Side-chain swaps in an antibody Fv directed at a Bacteroides RelE/StbE toxin

The starting design is an antibody Fv modelled against a RelE/StbE family addiction module toxin from Bacteroides. All structures and binding changes described here are computational predictions, not experimental observations.

Target: MAKQVIWSLVAKKQLKEAFQILKLKNGNNEVGEVLYVQLQNILHRISMNPFIGQTTEVENIRYIIPHPGYTLFYRHSLKKIEVVVLWDNRLKMGELKVIPKKE

Starting design: VH: QVQLVQSGAEVKKPGASVKVSCKASGYTFTSFYMHWVRQAPGQGLEWMGYINAKSGDTKYAQNFQDRVTMTRDTSISTAYMELSRLRSDDTAVYYCARGYGDSWPRSPLRYWGQGTTVTVSS VL: DIVMSQSPSSLSASVGDRVTITCKSSQSLFKKGYLNDFLAWYQQKPGKSPKLLIYWGSTRLSGVPDRFSGSGSGTDFTLTISSLQPEDFATYYCQQFYSGSTFGQGTKLEIK

Backbone model:
């Protein structure tokens, strides 16, 4: 049974920024379109099985890498999957904090 | 529009060196690795290595490590591959190719130059 | 280096046929945390640069006809052309991009 997928405000902003950066760097929309398709595909799979992602130090938050440049962090519950962060992997990993919105 | 334009054909004698250029346009040159691939007549594709256009860092295939030098000039968005101590079996078409994702060496090769024919003969 | 073994080395087929080309890597092309394997397929016609068809094992590049499909995982990969067209007669290469890059030796697909 597929869970509802929702995006945090932070993750929505990160997705928009990723598209703009990818377009600028590539000179076209090809990589951004691929990223979007891969995100849709992986979120569909996560909605069917929330445990396919790798664990983190934060309970109920997992990650998966749909594209080498980006890591998708999501929270899972009985009824929904929340995309909490879409992380640009070129940034320092030590600055990445996987922060649940409200726990 | 992404475009890679390579320098023209070269004829060289054994023992010489060749330097092939690849001028990039239509994208941010320093955001990608540039790869070099060659193809001898009637043969398959042979990866030679890559260069990070931003840092200048390189990785070479084992077969070329002692003879190839890859460089770039970011001011003119151009990558270079130099192969030294040429032999007749270095006769091939040499391609530059850019990856598909930004700043990642682990990439399929989306955009290819037109190829540069290098002929090594006595 | 990762060795890529491609088979067959050549293949004769007719327009409308279904063909498969296989590629085997000397080690797994899967990396923990990633969705897909680090494998691509290329088409090359005589006198032309290679064209990327499929990457991440099964992702078609925009504009590539859906008669081309990639499958497999780990070490064993397959390119399938479900109904050959005249323009599909070419040489096909697999590529690993897990560590550096390595191409298979190619499969020449000829008209019967």
């Amino acid at each position: 049974m597929a869970k509802q997928v929702i995006w945090s405000l932070v993750a929505k902003k990160q997705l928009k920024e990723a598209f703009q950066i990818l377009k600028l760097k590539n000179g076209n929309n090809e990589v951004g379109e691929v990223l979007y398709v891969q995100l849709q595909n992986i979120l569909h799979r996560i909605s069917m099985n929330p445990f396919i992602g790798q664990t983190t130090e934060v309970e109920n938050i997992r990650y998966i890498i749909p594209h080498p440049g980006y890591t998708l962090f999501y929270r899972h519950s009985l009824k929904k999957i929340e995309v909490v962060v879409l992380w640009d992997n070129r940034l320092k990993m030590g600055e990445l904090k996987v922060i649940p919105k409200k726990e | 529009q992404v475009q890679l334009v390579q320098s023209g054909a070269e004829v060289k004698k054994p023992g010489a060196s060749v330097k092939v250029s690849c001028k990039a346009s239509g994208y941010t040159f320093t955001s990608f690795y540039m790869h070099w691939v060659r193809q001898a007549p009637g043969q398959g594709l042979e990866w030679m290595g890559y260069i990070n256009a931003k840092s200048g860092d390189t990785k070479y295939a084992q077969n070329f490590q002692d003879r190839v030098t890859m460089t770039r000039d970011t001011s003119i968005s151009t990558a270079y591959m130099e192969l030294s101590r040429l032999r007749s079996d270095d006769t091939a078409v040499y391609y530059c190719a850019r990856g598909y994702g930004d700043s990642w060496p682990r990439s399929p090769l989306r955009y290819w130059g037109q190829g540069t024919t290098v002929t090594v003969s006595s | 280096d990762i060795v890529m073994s491609q088979s067959p080395s050549s293949l004769s087929a007719s327009v409308g046929d279904r063909v498969t080309i296989t590629c085997k890597s000397s080690q797994s092309l899967f990396k923990k945390g990633y969705l897909n394997d680090f494998l691509a397929w290329y088409q090359q016609k005589p006198g032309k640069s290679p064209k990327l068809l499929i990457y991440w094992g099964s992702t078609r590049l925009s504009g590539v006809p859906d008669r081309f499909s990639g499958s497999g995982s780990g070490t064993d990969f397959t390119l399938t052309i479900s109904s050959l067209q005249p323009e599909d007669f070419a040489t096909y290469y697999c590529q690993q991009f897990y560590s550096g890059s390595t191409f298979g030796q190619g499969t020449k697909l000829e008209i019967k």

Numbering is sequential along each chain. Antibody residues are labelled VH or VL, and unlabelled residues belong to the target. CDR-H1 lies against target K25 and N26, while CDR-H3 reaches from N26, E30 and V34 across to P68 and R90. CDR-L1 meets I42, Q54 and I65, and the region around CDR-L2 touches V34, Q38 and P68. Each design is made from, and compared with, the best sequence so far, called the parent sequence.

1. VH R98S replaces a CDR-H3 arginine that hydrogen-bonds to target N26. The design is predicted to bind worse and is set aside. It cannot be placed reliably on the target, but serine is plausibly too short to reach N26.

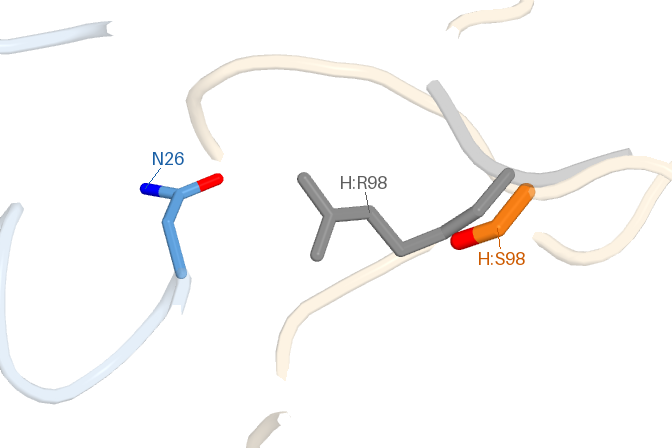
VH R98S near target N26, with the old side chain in gray, the new one in orange and the target in blue. Each close-up shows one of several predicted models, with close polar atoms joined by dashes; the discussion ignores those that don't recur across predictions.

2. VH Y100K and VH W104I replace two CDR-H3 aromatics, the first resting on V31 and V34, the second on P68, G69 and N89. Predicted affinity decreases, and neither swap is kept. The binding mode is uncertain. A charge beside two valines or the loss of the broad indole ring could each be responsible.

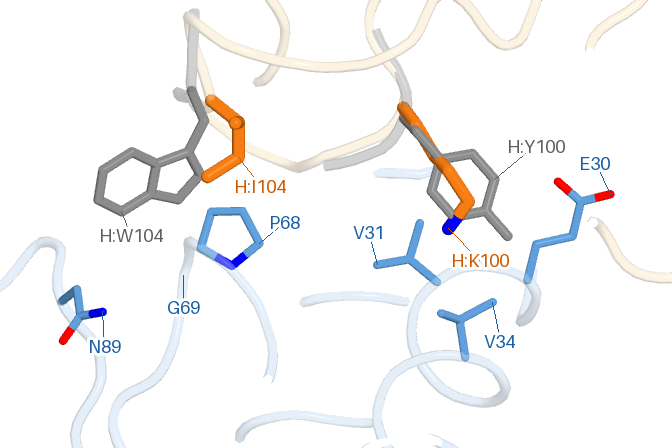
VH Y100K and VH W104I laid onto the parent pose, with target E30, V31, V34, P68, G69 and N89.

3. VH R98T puts a small, branched alcohol in place of the arginine bonded to N26. It ranks worse, leaving the parent sequence unchanged. No dependable structure emerges, although threonine probably shares serine's lack of reach.

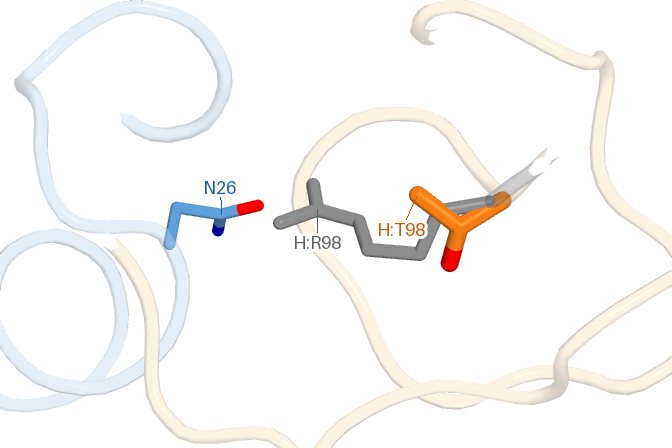
VH R98T laid onto the parent pose beside target N26.

4. VH R98E reverses the charge of the same partner of N26. The swap is predicted to be damaging and is dropped. Its contacts are unresolved, but glutamate, though longer than serine, presumably cannot replace arginine as a hydrogen-bond donor.

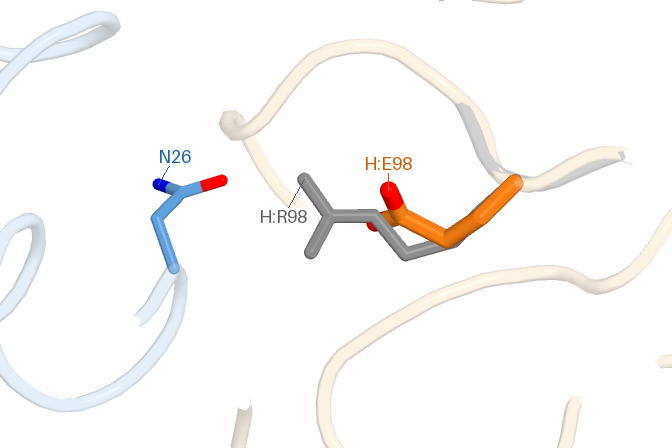
VH R98E overlaid on the parent pose, with target N26.

5. VL L61F enlarges a CDR-L2 leucine that has no consistent contact with the target. The design is predicted to bind better and becomes the parent sequence. The ring lies against E30, probably covering its aliphatic portion and extending the interface. VH R110 also settles against E30, and VL L35 against I52 and I64. Two hydrogen bonds are lost, from VH Y111 to N28 and between the backbones of VL L35 and target I65.

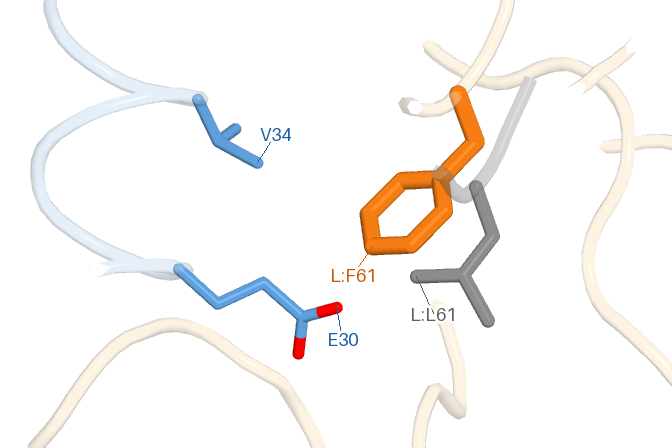
VL L61F with target E30 and V34.

6. VH R98Q offers N26 a neutral amide in place of its arginine partner. Predicted affinity decreases sharply, so arginine stays. The model gives no trustworthy placement. Since glutamine can donate hydrogen bonds, the result suggests that arginine's length, charge or role in supporting the loop also matters.

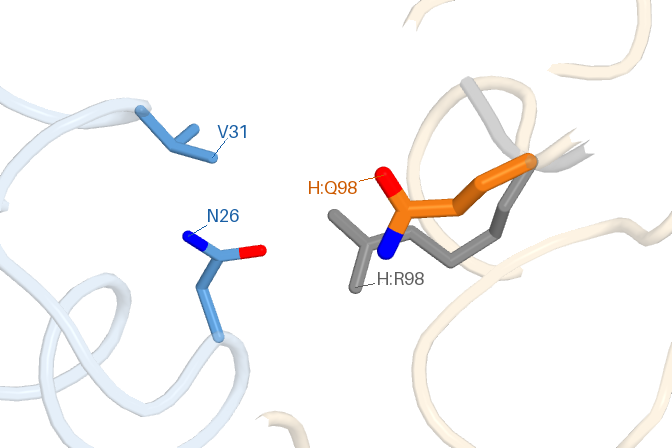
VH R98Q laid onto the parent pose, with target N26 and V31.

7. VH G101P replaces a CDR-H3 glycine that only grazes H67. The design ranks far worse and is discarded. There are no reliable new contacts to explain this, but proline may forbid a backbone shape that the loop needs.

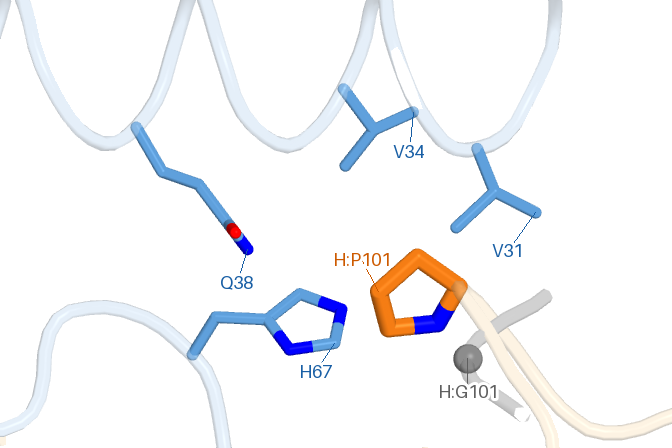
VH G101P with target V31, V34, Q38 and H67.

8. VH W104L replaces a tryptophan that now lies against P68, G69 and R90 and hydrogen-bonds to the P68 backbone. The design is predicted to bind far worse, and tryptophan is retained. Although the new arrangement is uncertain, the likely reason is that leucine supplies neither a flat ring nor a side-chain donor.

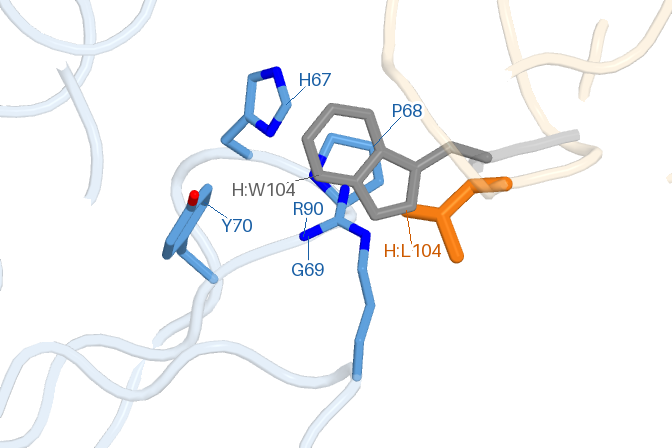
VH W104L with target H67, P68, G69, Y70 and R90.

9. VH G26K changes a CDR-H1 glycine that brushes N26 and G27, and VL Y55F removes the hydroxyl from a framework tyrosine resting on V34. The pair is predicted to be tolerated, ranking about the same, and the parent sequence stands. Both new residues keep the old contacts, suggesting that the ring alone serves V34. VH Y111 regains its bond to N28, while VH W104 loses contact with G69 and VL L35 with I42.

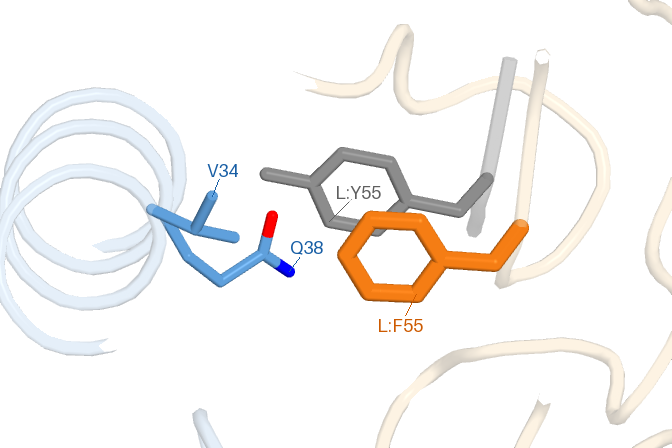
VL Y55F with target V34 and Q38.

10. VH R106F replaces a CDR-H3 arginine in marginal contact with P68, and VL Y34V replaces a CDR-L1 tyrosine lying across I65 and P68. Together they are predicted to be severely damaging, and neither is carried forward. No clear binding mode is found. Valine may cover this nonpolar patch poorly, but the two effects cannot be separated.

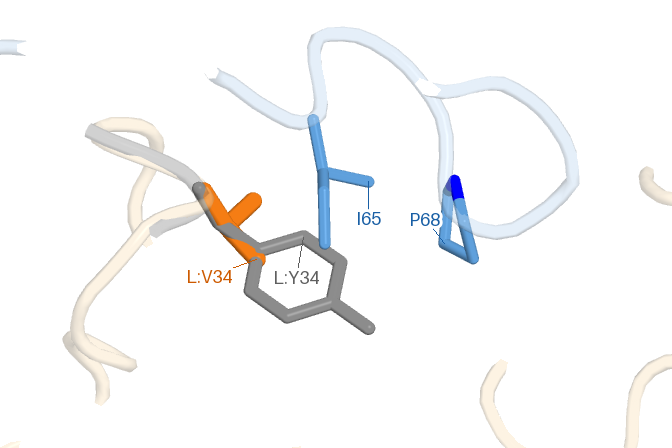
VL Y34V with target I65 and P68.

11. VL G33A adds a methyl group to a CDR-L1 residue whose backbone hydrogen-bonds to that of I65. Predicted affinity increases, and the swap joins the parent sequence. Alanine keeps the bond and also nestles against I65, a small hydrophobic contact that probably accounts for the gain. Elsewhere, VH D102 gains contact with target L22, and VH W104 loses G69.

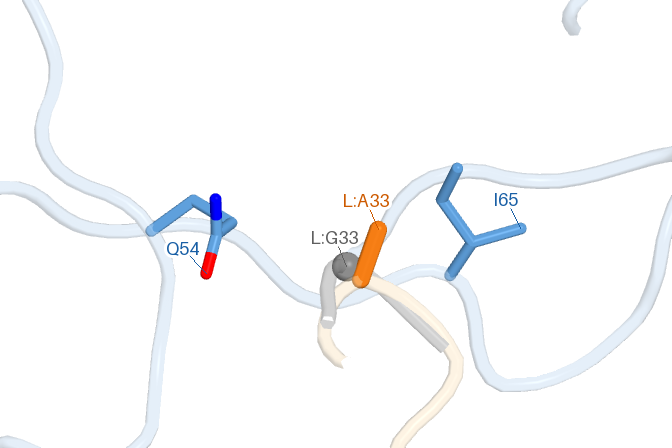
VL G33A with target Q54 and I65.

12. VL A33F puts a ring on the alanine that touches and hydrogen-bonds to I65. The design ranks worse, so alanine stays. The backbone bond survives, but the side chain leaves I65 for the polar Q54, apparently too large for the space the methyl fills. VL Y34 picks up P68, while VH R110 loses its packing against E30.

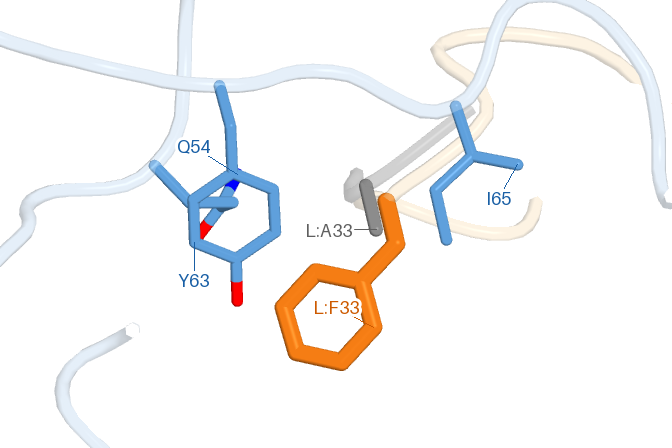
VL A33F with target Q54, Y63 and I65.

13. VH Y100L exchanges the tyrosine resting on V34 for an aliphatic residue. The swap is predicted to be advantageous and is kept. Leucine still contacts V34, and VH D102 loses target L22, so the contacts do not explain the gain. A compact nonpolar side chain may simply fit this helix surface more easily.

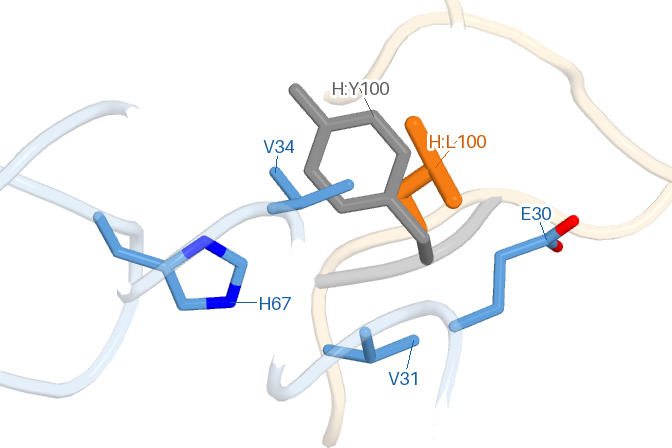
VH Y100L with target E30, V31, V34 and H67.

14. VL L35V and VL N36S shorten neighbouring CDR-L1 residues. The leucine touches R45, I52 and I64 and bonds to R45 through its own backbone, while the asparagine only skims Q38 and R45. The design is predicted to bind better and becomes the parent sequence. Valine keeps the backbone bond and sits among I42, I52 and I64, serine hydrogen-bonds to Q38, and VL T59 gains a bond to N41. Both hydrophobic fit and the new polar contacts may contribute, and neither swap can be credited alone.

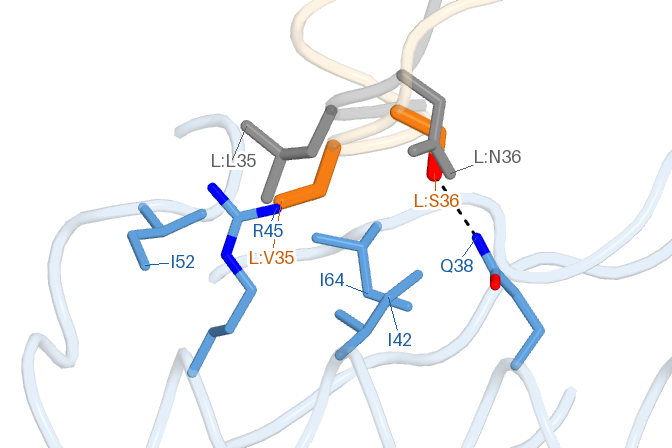
VL L35V and VL N36S with target Q38, I42, R45, I52 and I64.

15. VH P108G replaces a CDR-H3 proline with no persistent target contact, and VL A33N replaces the alanine seated against I65. Predicted affinity decreases greatly, and both swaps are dropped. Glycine likewise makes no lasting contact. Asparagine keeps the backbone bond to I65 but loses the packing, and VL V35 loses I42 and I52. A polar group beside I65, a looser CDR-H3, or both could be the cause.

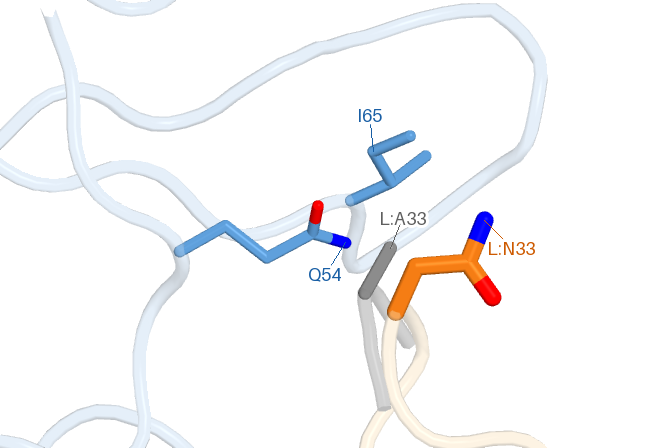
VL A33N with target Q54 and I65.

The best sequence overall is design 14, which carries VH Y100L, VL G33A, VL L35V, VL N36S and VL L61F. It ranks far better than the starting design, and its interface is predicted with confidence.

Final design: VH: QVQLVQSGAEVKKPGASVKVSCKASGYTFTSFYMHWVRQAPGQGLEWMGYINAKSGDTKYAQNFQDRVTMTRDTSISTAYMELSRLRSDDTAVYYCARGLGDSWPRSPLRYWGQGTTVTVSS VL: DIVMSQSPSSLSASVGDRVTITCKSSQSLFKKAYVSDFLAWYQQKPGKSPKLLIYWGSTRFSGVPDRFSGSGSGTDFTLTISSLQPEDFATYYCQQFYSGSTFGQGTKLEIK

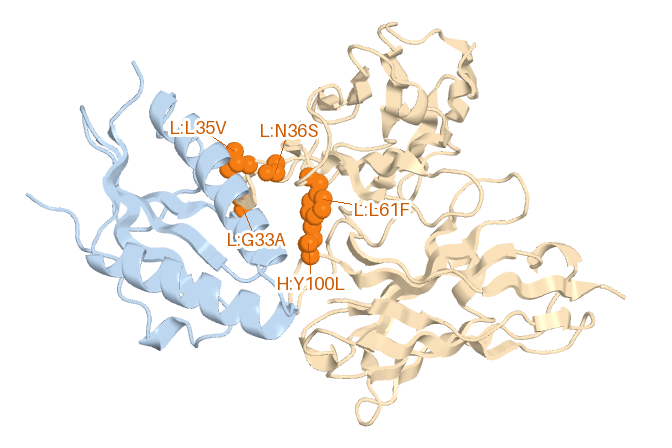
The final complex, with the target in pale blue, the Fv in pale orange and side chains that differ from the start as orange spheres.

Against this target, the predictions favor arginine at VH 98 for N26 and tryptophan at VH 104 for P68. They also favor compact nonpolar side chains on the aliphatic patches: leucine at VH 100 for V34, alanine at VL 33 for I65, and valine at VL 35 for I42, I52 and I64, the last tested only with a serine at VL 36 that bonds to Q38. Phenylalanine at VL 61 adds contact with E30. The CDR-H1 contacts with K25 and N26 persist, as do the salt bridges from VH D102 to K25 and R90 and from VH R110 to E30, though their importance is untested. The predictions disfavor shorter or acidic residues at VH 98, proline at VH 101, leucine at VH 104 and a bulky ring at VL 33. Lysine at VH 100, isoleucine at VH 104, phenylalanine at VH 106, glycine at VH 108, asparagine at VL 33 and valine at VL 34 also merit caution, but only on the evidence of paired swaps.